Client: The target is the resolvase/invertase-type recombinase catalytic domain-containing protein from Carbonactinospora thermoautotrophica.

Target sequence: MVVRVGVWVCTPVFDPVELARQDGECREHATWMGWEIHAVYQDGACPPWASDPPGFRALLADLRDGKFQGVLIARPELMPQHPEVHGDLLAATSRPGRFLAFAHPPEGLTLRAVQLPSRGGVVRGRG

Starting minibinder: GVSYEVLPQPDSPANRTFLFLRVRRSADPPDDDDPGSRPFWAAVPTEDRTEGEIEANIAFVQELYAASR

Here is the predicted structure of the unmutated complex.
């Protein structure tokens, strides 16, 4: 199966350099994973609390229509913060076979911030 | 093989709707900044989900990474 993603890029103020940077990071990540990018959806000059980001709405509509399986964002801090928009992302990615992915870890979880106590946060894996 | 690690949840209580995962190949270097390391950063929904549903979603993300490069 070919994994397809929709990429969402956004900035709170008009910043085409940052939009291009997010686009590039997501494309590099998708290349590493072997994912096909269906489309890049863009919301420039869109505050994090915006209630109706048009690019994001188009992304969710296409995800609902099954045009791709996953949402790819450059980093988790870029997720919509408006409760209704965040809830829409949650609902859309809760369907079977859907996923939410990022090119980078959360900023608050840098290498220094992820220093967990031994065994307290240790995960089970398959190897 | 493919393994995963549950990341600490964000500080904001309003954002406790996803479980954040670090998914990686066991053979990759452990340092995320190593150019040979290719972690997959995923989030799985947790709000209004059973433990079984969350585990199934984690398994799906692991299989997705295993099927990827």

Consultant: All structures and outcomes here are computed predictions, untested by experiment.

Client: Is the binder likely to gain or lose affinity with aspartate in place of Glu5 and tyrosine in place of Arg49?

Consultant: It is predicted to lose affinity, so the starting design remains the parent. Binder Arg49 hydrogen-bonds to target Ser94, while Glu5 only grazes target Val123. Losing the arginine's bonds may be the cost, but the replacements come together and the variant cannot be placed reliably.

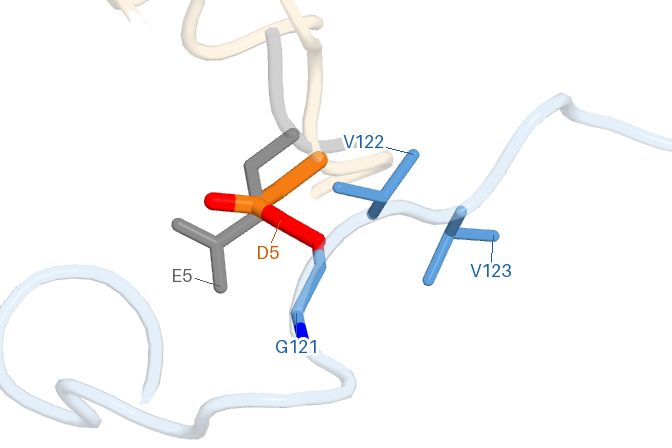
Aspartate in place of Glu5 near target Val123, with the old side chain gray, the new one orange and target residues blue. Throughout, dashed lines are the polar contacts of just the one model drawn; a bond that most other predictions lack is treated as absent in the text.

Client: Tighter or looser binding with asparagine in place of Asp31?

Consultant: Neither, by prediction. This loop position makes no lasting target contact with or without its charge. The parent stays.

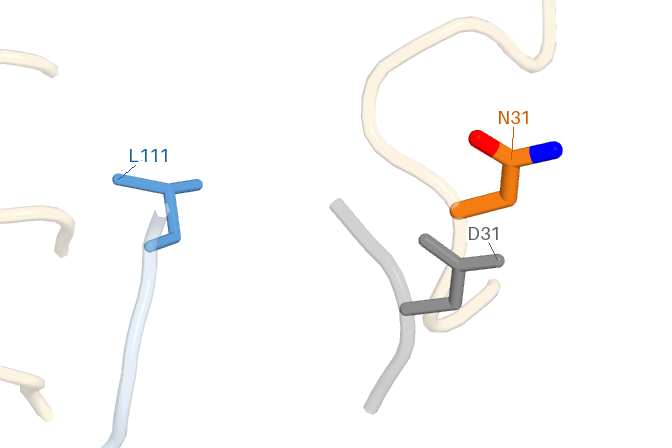
Asparagine in place of Asp31, with target Leu111.

Client: Is the binder improved by tryptophan in place of Arg69?

Consultant: It appears not; predicted binding holds level, and the parent stays. Binder Arg69 makes a backbone hydrogen bond with target Met33, whereas tryptophan finds no stable contact. That terminal bond seems dispensable.

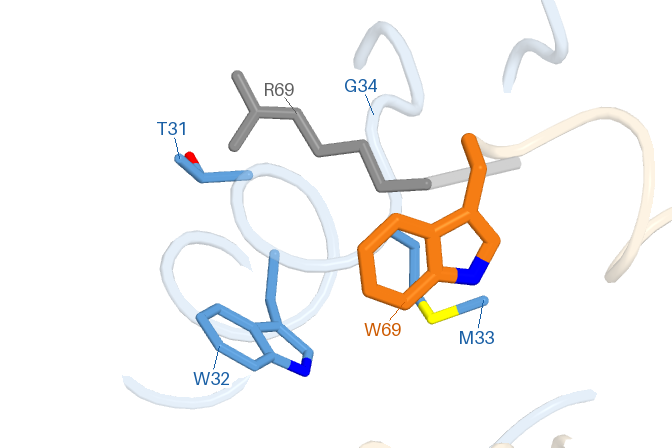
Tryptophan in place of Arg69, with target Trp32 and Met33.

Client: What is the expected outcome of aspartate in place of Glu5 and methionine in place of Phe40?

Consultant: Binding is predicted to improve greatly, and this becomes the parent. On the binder's third strand, Phe40 lies against target Met33, Trp35 and Ala101; Met40 trades Ala101 for Phe99. A flexible nonpolar chain may fit this patch better than a rigid ring. Binder Asp5 only brushes target Pro117, though its share cannot be separated. Elsewhere, the backbone of binder Ala14 gains a hydrogen bond to target His86, and Arg69 loses its bond to target Met33.

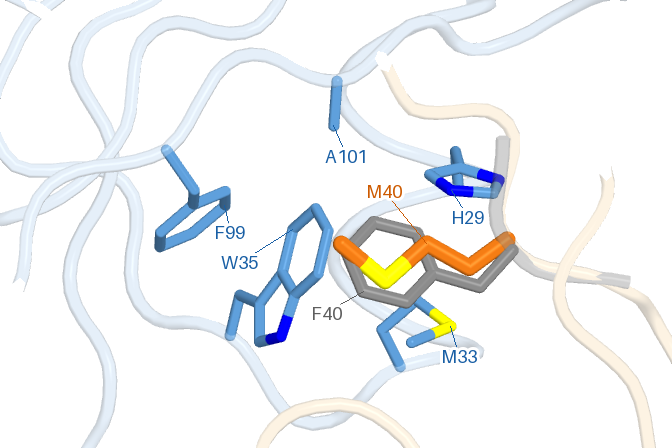
Methionine in place of Phe40, with target Met33, Trp35, Phe99 and Ala101.

Client: What would you anticipate from isoleucine in place of Asp5 and serine in place of Met40?

Consultant: A steep decline in predicted binding, so the parent stays. No dependable pose emerges. Since Asp5 hardly meets the target, I suspect that small, polar serine cannot replace methionine against target Met33, Trp35 and Phe99, but isoleucine may contribute.

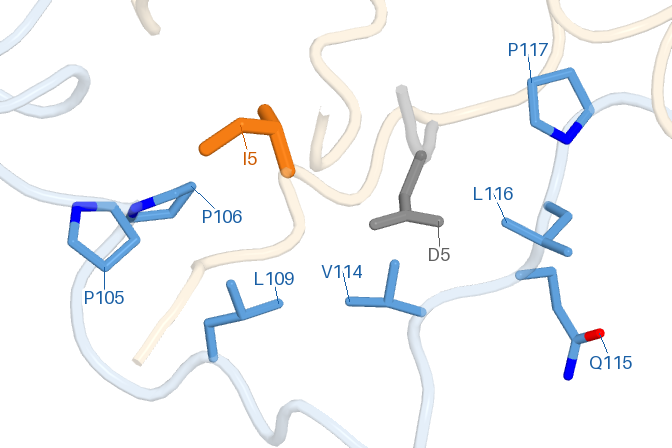
Isoleucine in place of Asp5, laid onto the parent's pose, with target Leu116 and Pro117.

Client: Would valine in place of Leu64 compromise the binder's hold?

Consultant: Unlikely; the hold is predicted to tighten, making this the parent. On the binder's helix, leucine rests against target Val3 and Phe99. Valine keeps both and adds Met1 as the pose shifts, perhaps because a shorter side chain lets the helix settle better. Binder Ala67 also reaches target Met1, and Arg69 regains its bond with target Met33, although Met40 loses touch with that residue.

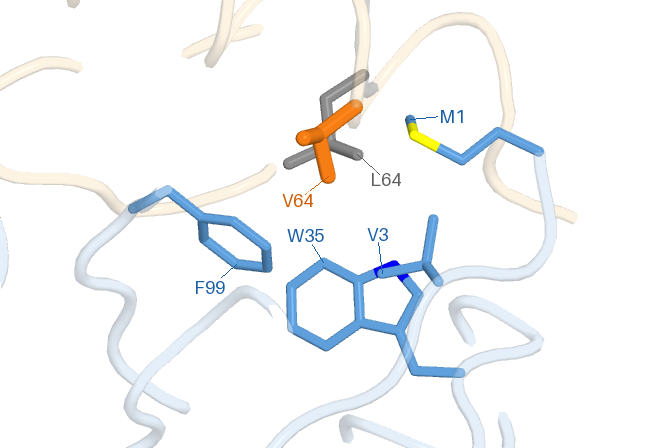
Valine in place of Leu64, with target Met1, Val3, Trp35 and Phe99.

Client: Is affinity likely to rise or fall with alanine in place of Asn15?

Consultant: Neither; it is expected to hold, and the parent stays. This loop asparagine only skims target His86, so little seems lost when alanine makes no steady contact.

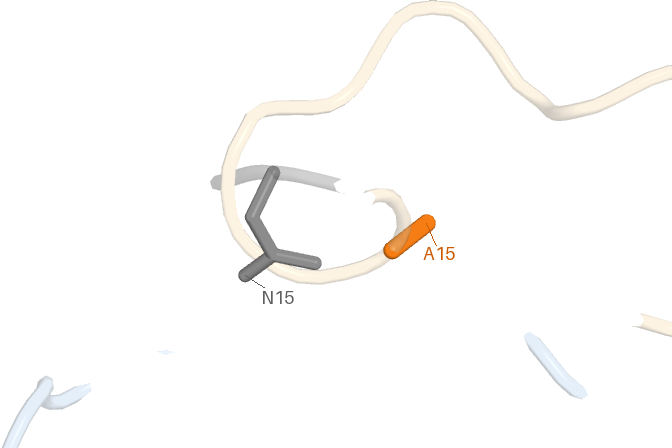
Alanine in place of Asn15, with the parent laid onto the new pose and no target residue close enough to draw.

Client: Tighter or looser with tyrosine in place of both Arg38 and Ser68?

Consultant: Looser, by prediction, so neither is kept. Binder Tyr38 retains arginine's contacts with target His29 and Trp32, adding Met33 and a hydrogen bond to His29. Binder Tyr68 lies against target Trp32 and Met33 but lacks serine's hydrogen bond to Trp35. The binder's Ala67 and Arg69 contacts also vanish, suggesting that a bulky ring unsettles its tail, though neither replacement is isolated.

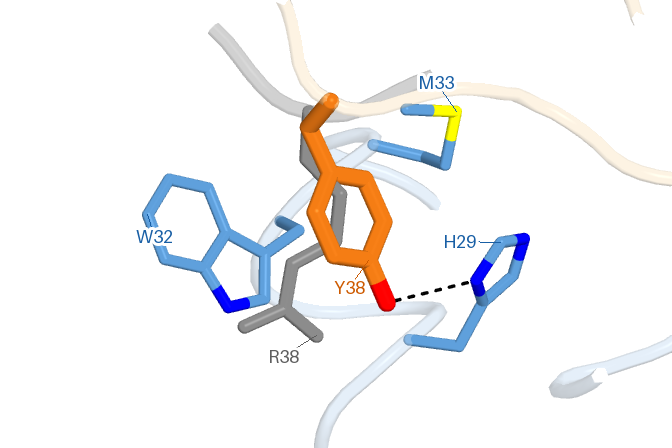
Tyrosine in place of Arg38, with target His29, Trp32 and Met33.

Client: Is the binder improved by arginine in place of Ser3 and aspartate in place of Pro30?

Consultant: It appears not; modelled binding is about the same, and the parent stays. Neither the strand position nor the loop position engages the target, before or after. The pose shifts and binder Trp41 reaches target Leu109, without evident benefit.

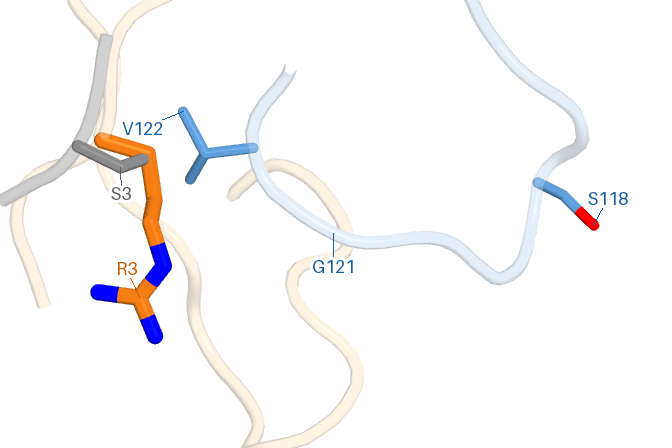
Arginine in place of Ser3, with target Ser118, Gly121 and Val122.

Client: How should isoleucine in place of Val6 compare with the parent?

Consultant: Predicted binding is comparable, so valine stays. In the parent, this first-strand valine has no persistent contact. The longer isoleucine reaches target Leu116, apparently too small an addition to matter.

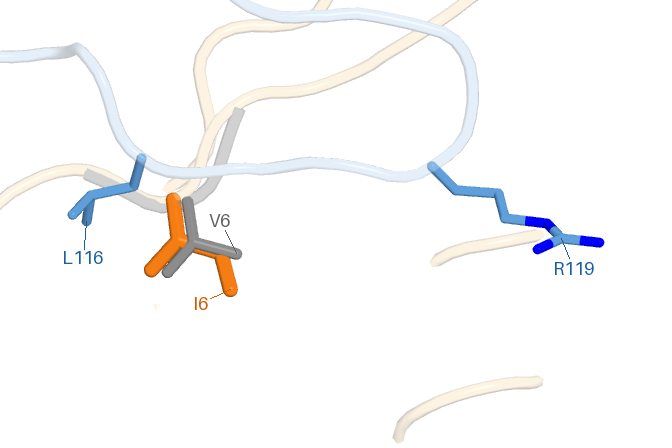
Isoleucine in place of Val6, with target Leu116 and Arg119.

Client: What would you anticipate from serine in place of Trp41?

Consultant: A large decline in predicted binding, so tryptophan stays. On the third strand, binder Trp41 pairs its backbone with target Phe102 and packs against Phe102, His104 and Pro105. The variant has no reliable pose. Serine could still offer the backbone bond, so the broad ring is probably what is missed.

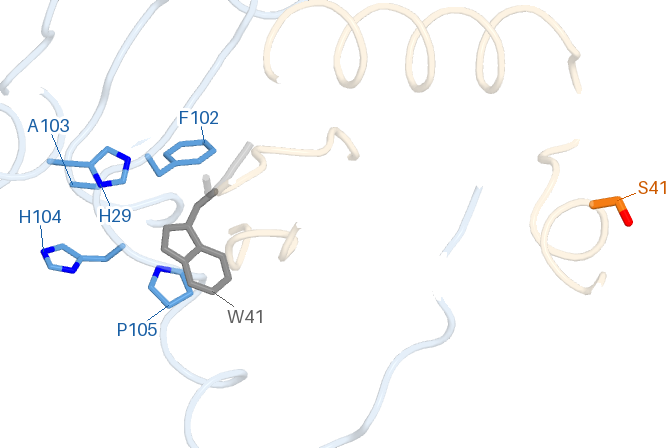
Serine in place of Trp41, laid onto the parent's pose, with target Phe102, His104 and Pro105.

Client: Would tryptophan in place of Thr17 and phenylalanine in place of Ala42 compromise the hold?

Consultant: Yes, severely, by prediction; the parent stays. Binder Trp17 keeps threonine's contact with target Leu90 but loses its hydrogen bond to His86. Binder Ala42 only grazes the target strand, whereas Phe42 presses on its Phe99 and Ala101. Among other changes, binder Met40 moves from target Phe99 to Met33, and binder Tyr65 loses that methionine. Bulk at either replaced position could be responsible.

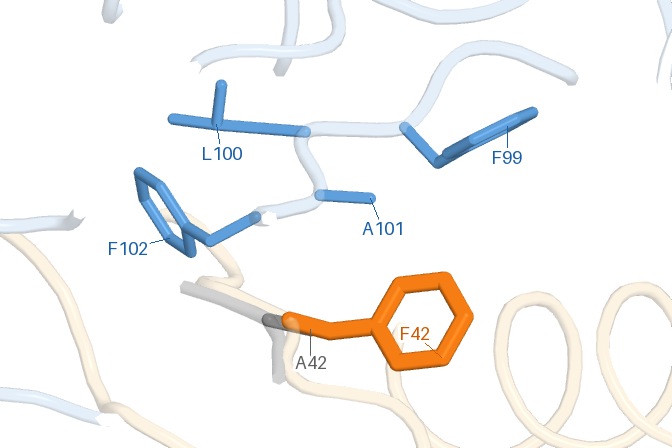
Phenylalanine in place of Ala42, with target Phe99 through Phe102.

Client: Is affinity likely to rise or fall with isoleucine in place of Phe20 and methionine in place of Ala42?

Consultant: It is predicted to fall, so neither is kept. On the second strand, Ile20 retains target Pro76 and Phe102 but exchanges Met79 for Pro106. Binder Met42 reaches target Phe99 and Ala101. The pose shifts, and despite some new contacts, binder Phe18, Met40 and Pro45 lose target Leu100, Phe99 and Thr93, respectively. Both larger residues at 42 thus accompany Met40 leaving Phe99, which suggests crowding without isolating it.

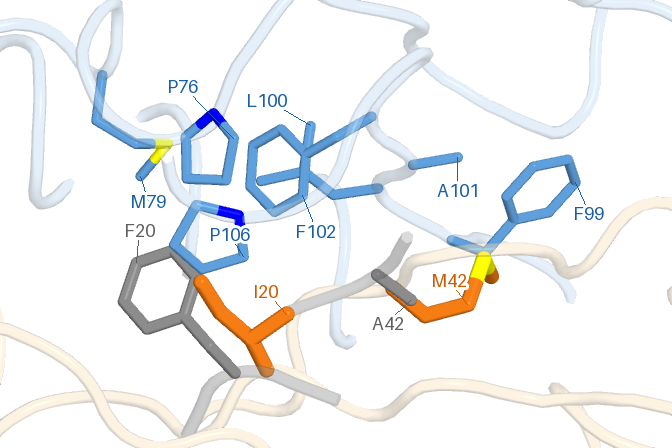
Isoleucine in place of Phe20 and methionine in place of Ala42, with target Pro76, Met79, Phe99 and Phe102.

Client: Tighter or looser with serine in place of Val61?

Consultant: Neither, really, in the predictions, and the parent stays. Both side chains merely brush target Phe99 from the helix, which may be why polarity matters little here.

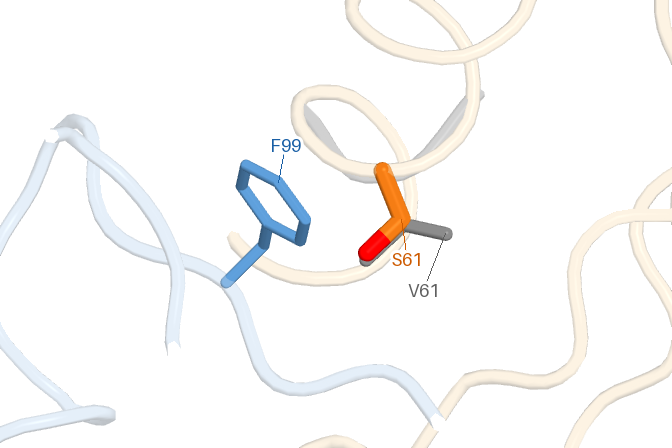
Serine in place of Val61, with target Phe99.

Client: Is the binder improved by alanine in place of Asn15 and glycine in place of Thr17?

Consultant: It appears so; predicted binding strengthens, and this becomes the parent. Glycine gives up threonine's hydrogen bond to target His86 and most of its contact with Leu90. However, the backbone of binder Arg16 now bonds to that histidine, Ala14 settles against target Glu77 and Met79, and Ala15 grazes the same methionine. Binder Leu7 loses target Pro106. Since Ala15 alone is neutral, glycine probably makes the difference, alone or with it, perhaps by letting the loop bend differently.

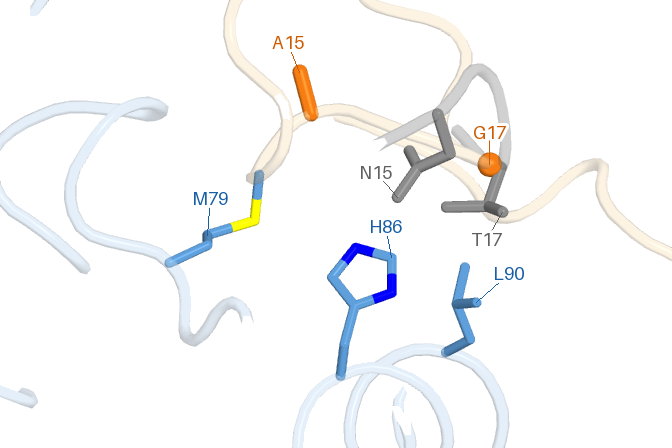
Glycine in place of Thr17 and alanine in place of Asn15, with target Met79, His86 and Leu90.

Client: What is the expected outcome of aspartate in place of Tyr4 and leucine in place of Arg38?

Consultant: Binding is expected to be impaired, so the parent stays. On the first strand, Tyr4 lies against target Arg124 and Gly125, while the short, charged aspartate holds neither. Binder Leu38 keeps target Trp32 and adds Met33. The pose shifts, separating binder Asn57 from target Ser94 and binder Phe60 from target Met1. The missing ring is a plausible cause, though this pair alone cannot establish it.

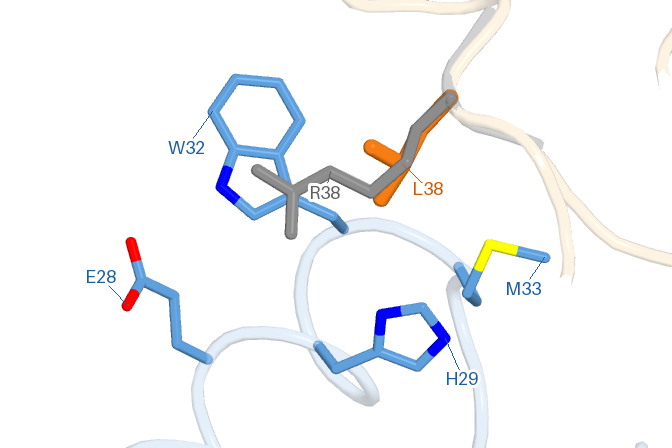
Leucine in place of Arg38, with target Glu28, His29, Trp32 and Met33.

Client: What would you anticipate from valine in place of Glu55 and serine in place of Arg69?

Consultant: Essentially no change in predicted binding, so neither is kept. Helix position 55 has no steady target contact either way. Binder Ser69 preserves the backbone bond with target Met33, which needs no arginine side chain. Binder Val64 loses target Met1 at no apparent cost.

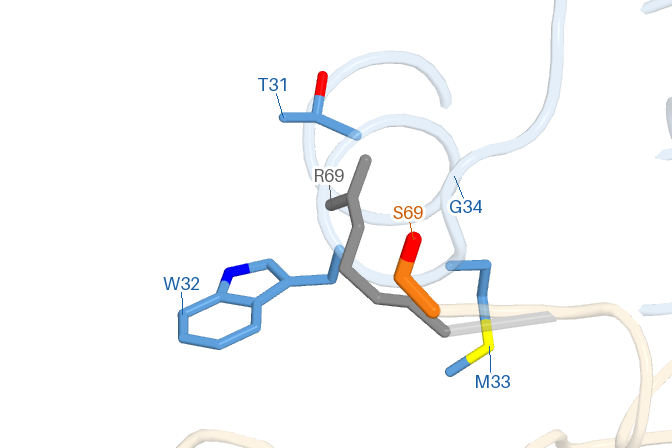
Serine in place of Arg69, with target Trp32 and Met33.

Client: Would isoleucine in place of Asn57 compromise the hold?

Consultant: Unlikely; the modelled hold is similar, and the parent stays. Either residue rests against target Ser94 from the helix. Binder Leu7 regains target Pro106, while binder Ala14, Pro35 and Arg49 lose some packing, with no clear net effect.

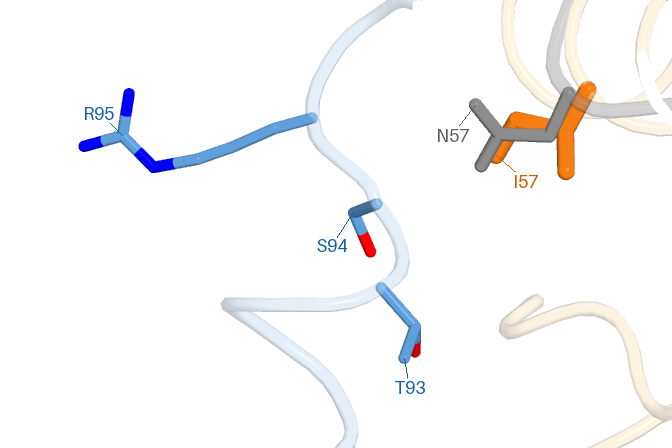
Isoleucine in place of Asn57, with target Thr93, Ser94 and Arg95.

Client: Is affinity likely to rise or fall with only leucine in place of Arg38?

Consultant: Neither; it is predicted to hold, so arginine stays. Leucine again keeps target Trp32 and adds Met33, while binder Val64 loses target Met1. Because leucine alone is tolerated, the earlier pair's decline points to aspartate in place of Tyr4.

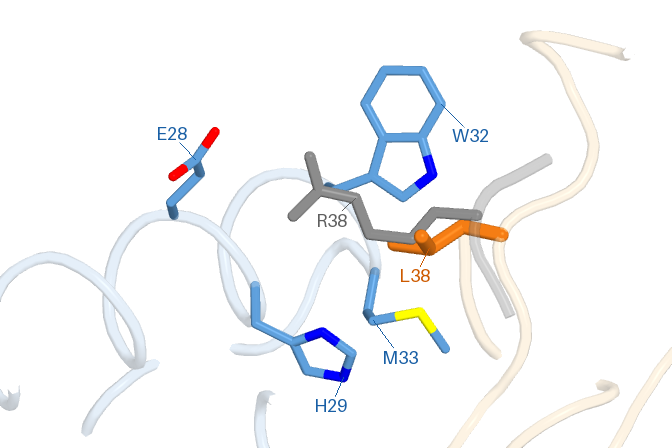
Leucine in place of Arg38, with target Glu28, His29, Trp32 and Met33.

Client: Which design ranks highest overall?

Consultant: The one carrying Asp5, Ala15, Gly17, Met40 and Val64. It is predicted to bind far better than the start, with a confidently modelled interface.

Its sequence: GVSYDVLPQPDSPAARGFLFLRVRRSADPPDDDDPGSRPMWAAVPTEDRTEGEIEANIAFVQEVYAASR

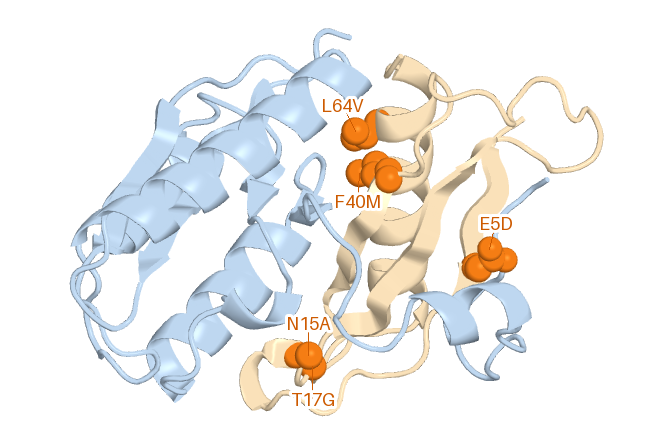
The whole final complex, with the target pale blue, the binder pale orange and side chains that differ from the start as orange spheres.

Client: What does this target want from a binder?

Consultant: The predictions favor a paired strand surrounded by well-fitted nonpolar side chains. The backbones of binder Trp41 and Ala43 bond to target Phe102 and Leu100, and the large ring at 41 is the clearest single requirement. Binder Phe18 and Phe20 cover the target surface around Met79, Leu90 and Phe102, while Tyr4 supplies an apparently useful ring against target Arg124.

Around target Trp35 and Phe99, fit seems to count for more than size. The predictions favor compact valine at binder position 64, alongside Phe60, and probably flexible methionine at 40. They also favor glycine at 17, in the company of Ala15, in the loop facing target His86.

They argue against stripping the ring from binder position 41 or 4. Less certainly, because the evidence comes from paired replacements, they favor keeping Phe20, a small Ala42 and the hydrogen-bonding Arg49 and Ser68, and avoiding serine at 40 or tryptophan at 17. The replacements at binder positions 3, 6, 30, 31, 55, 57, 61 and 69 change little, and an added contact alone does not ensure better predicted binding.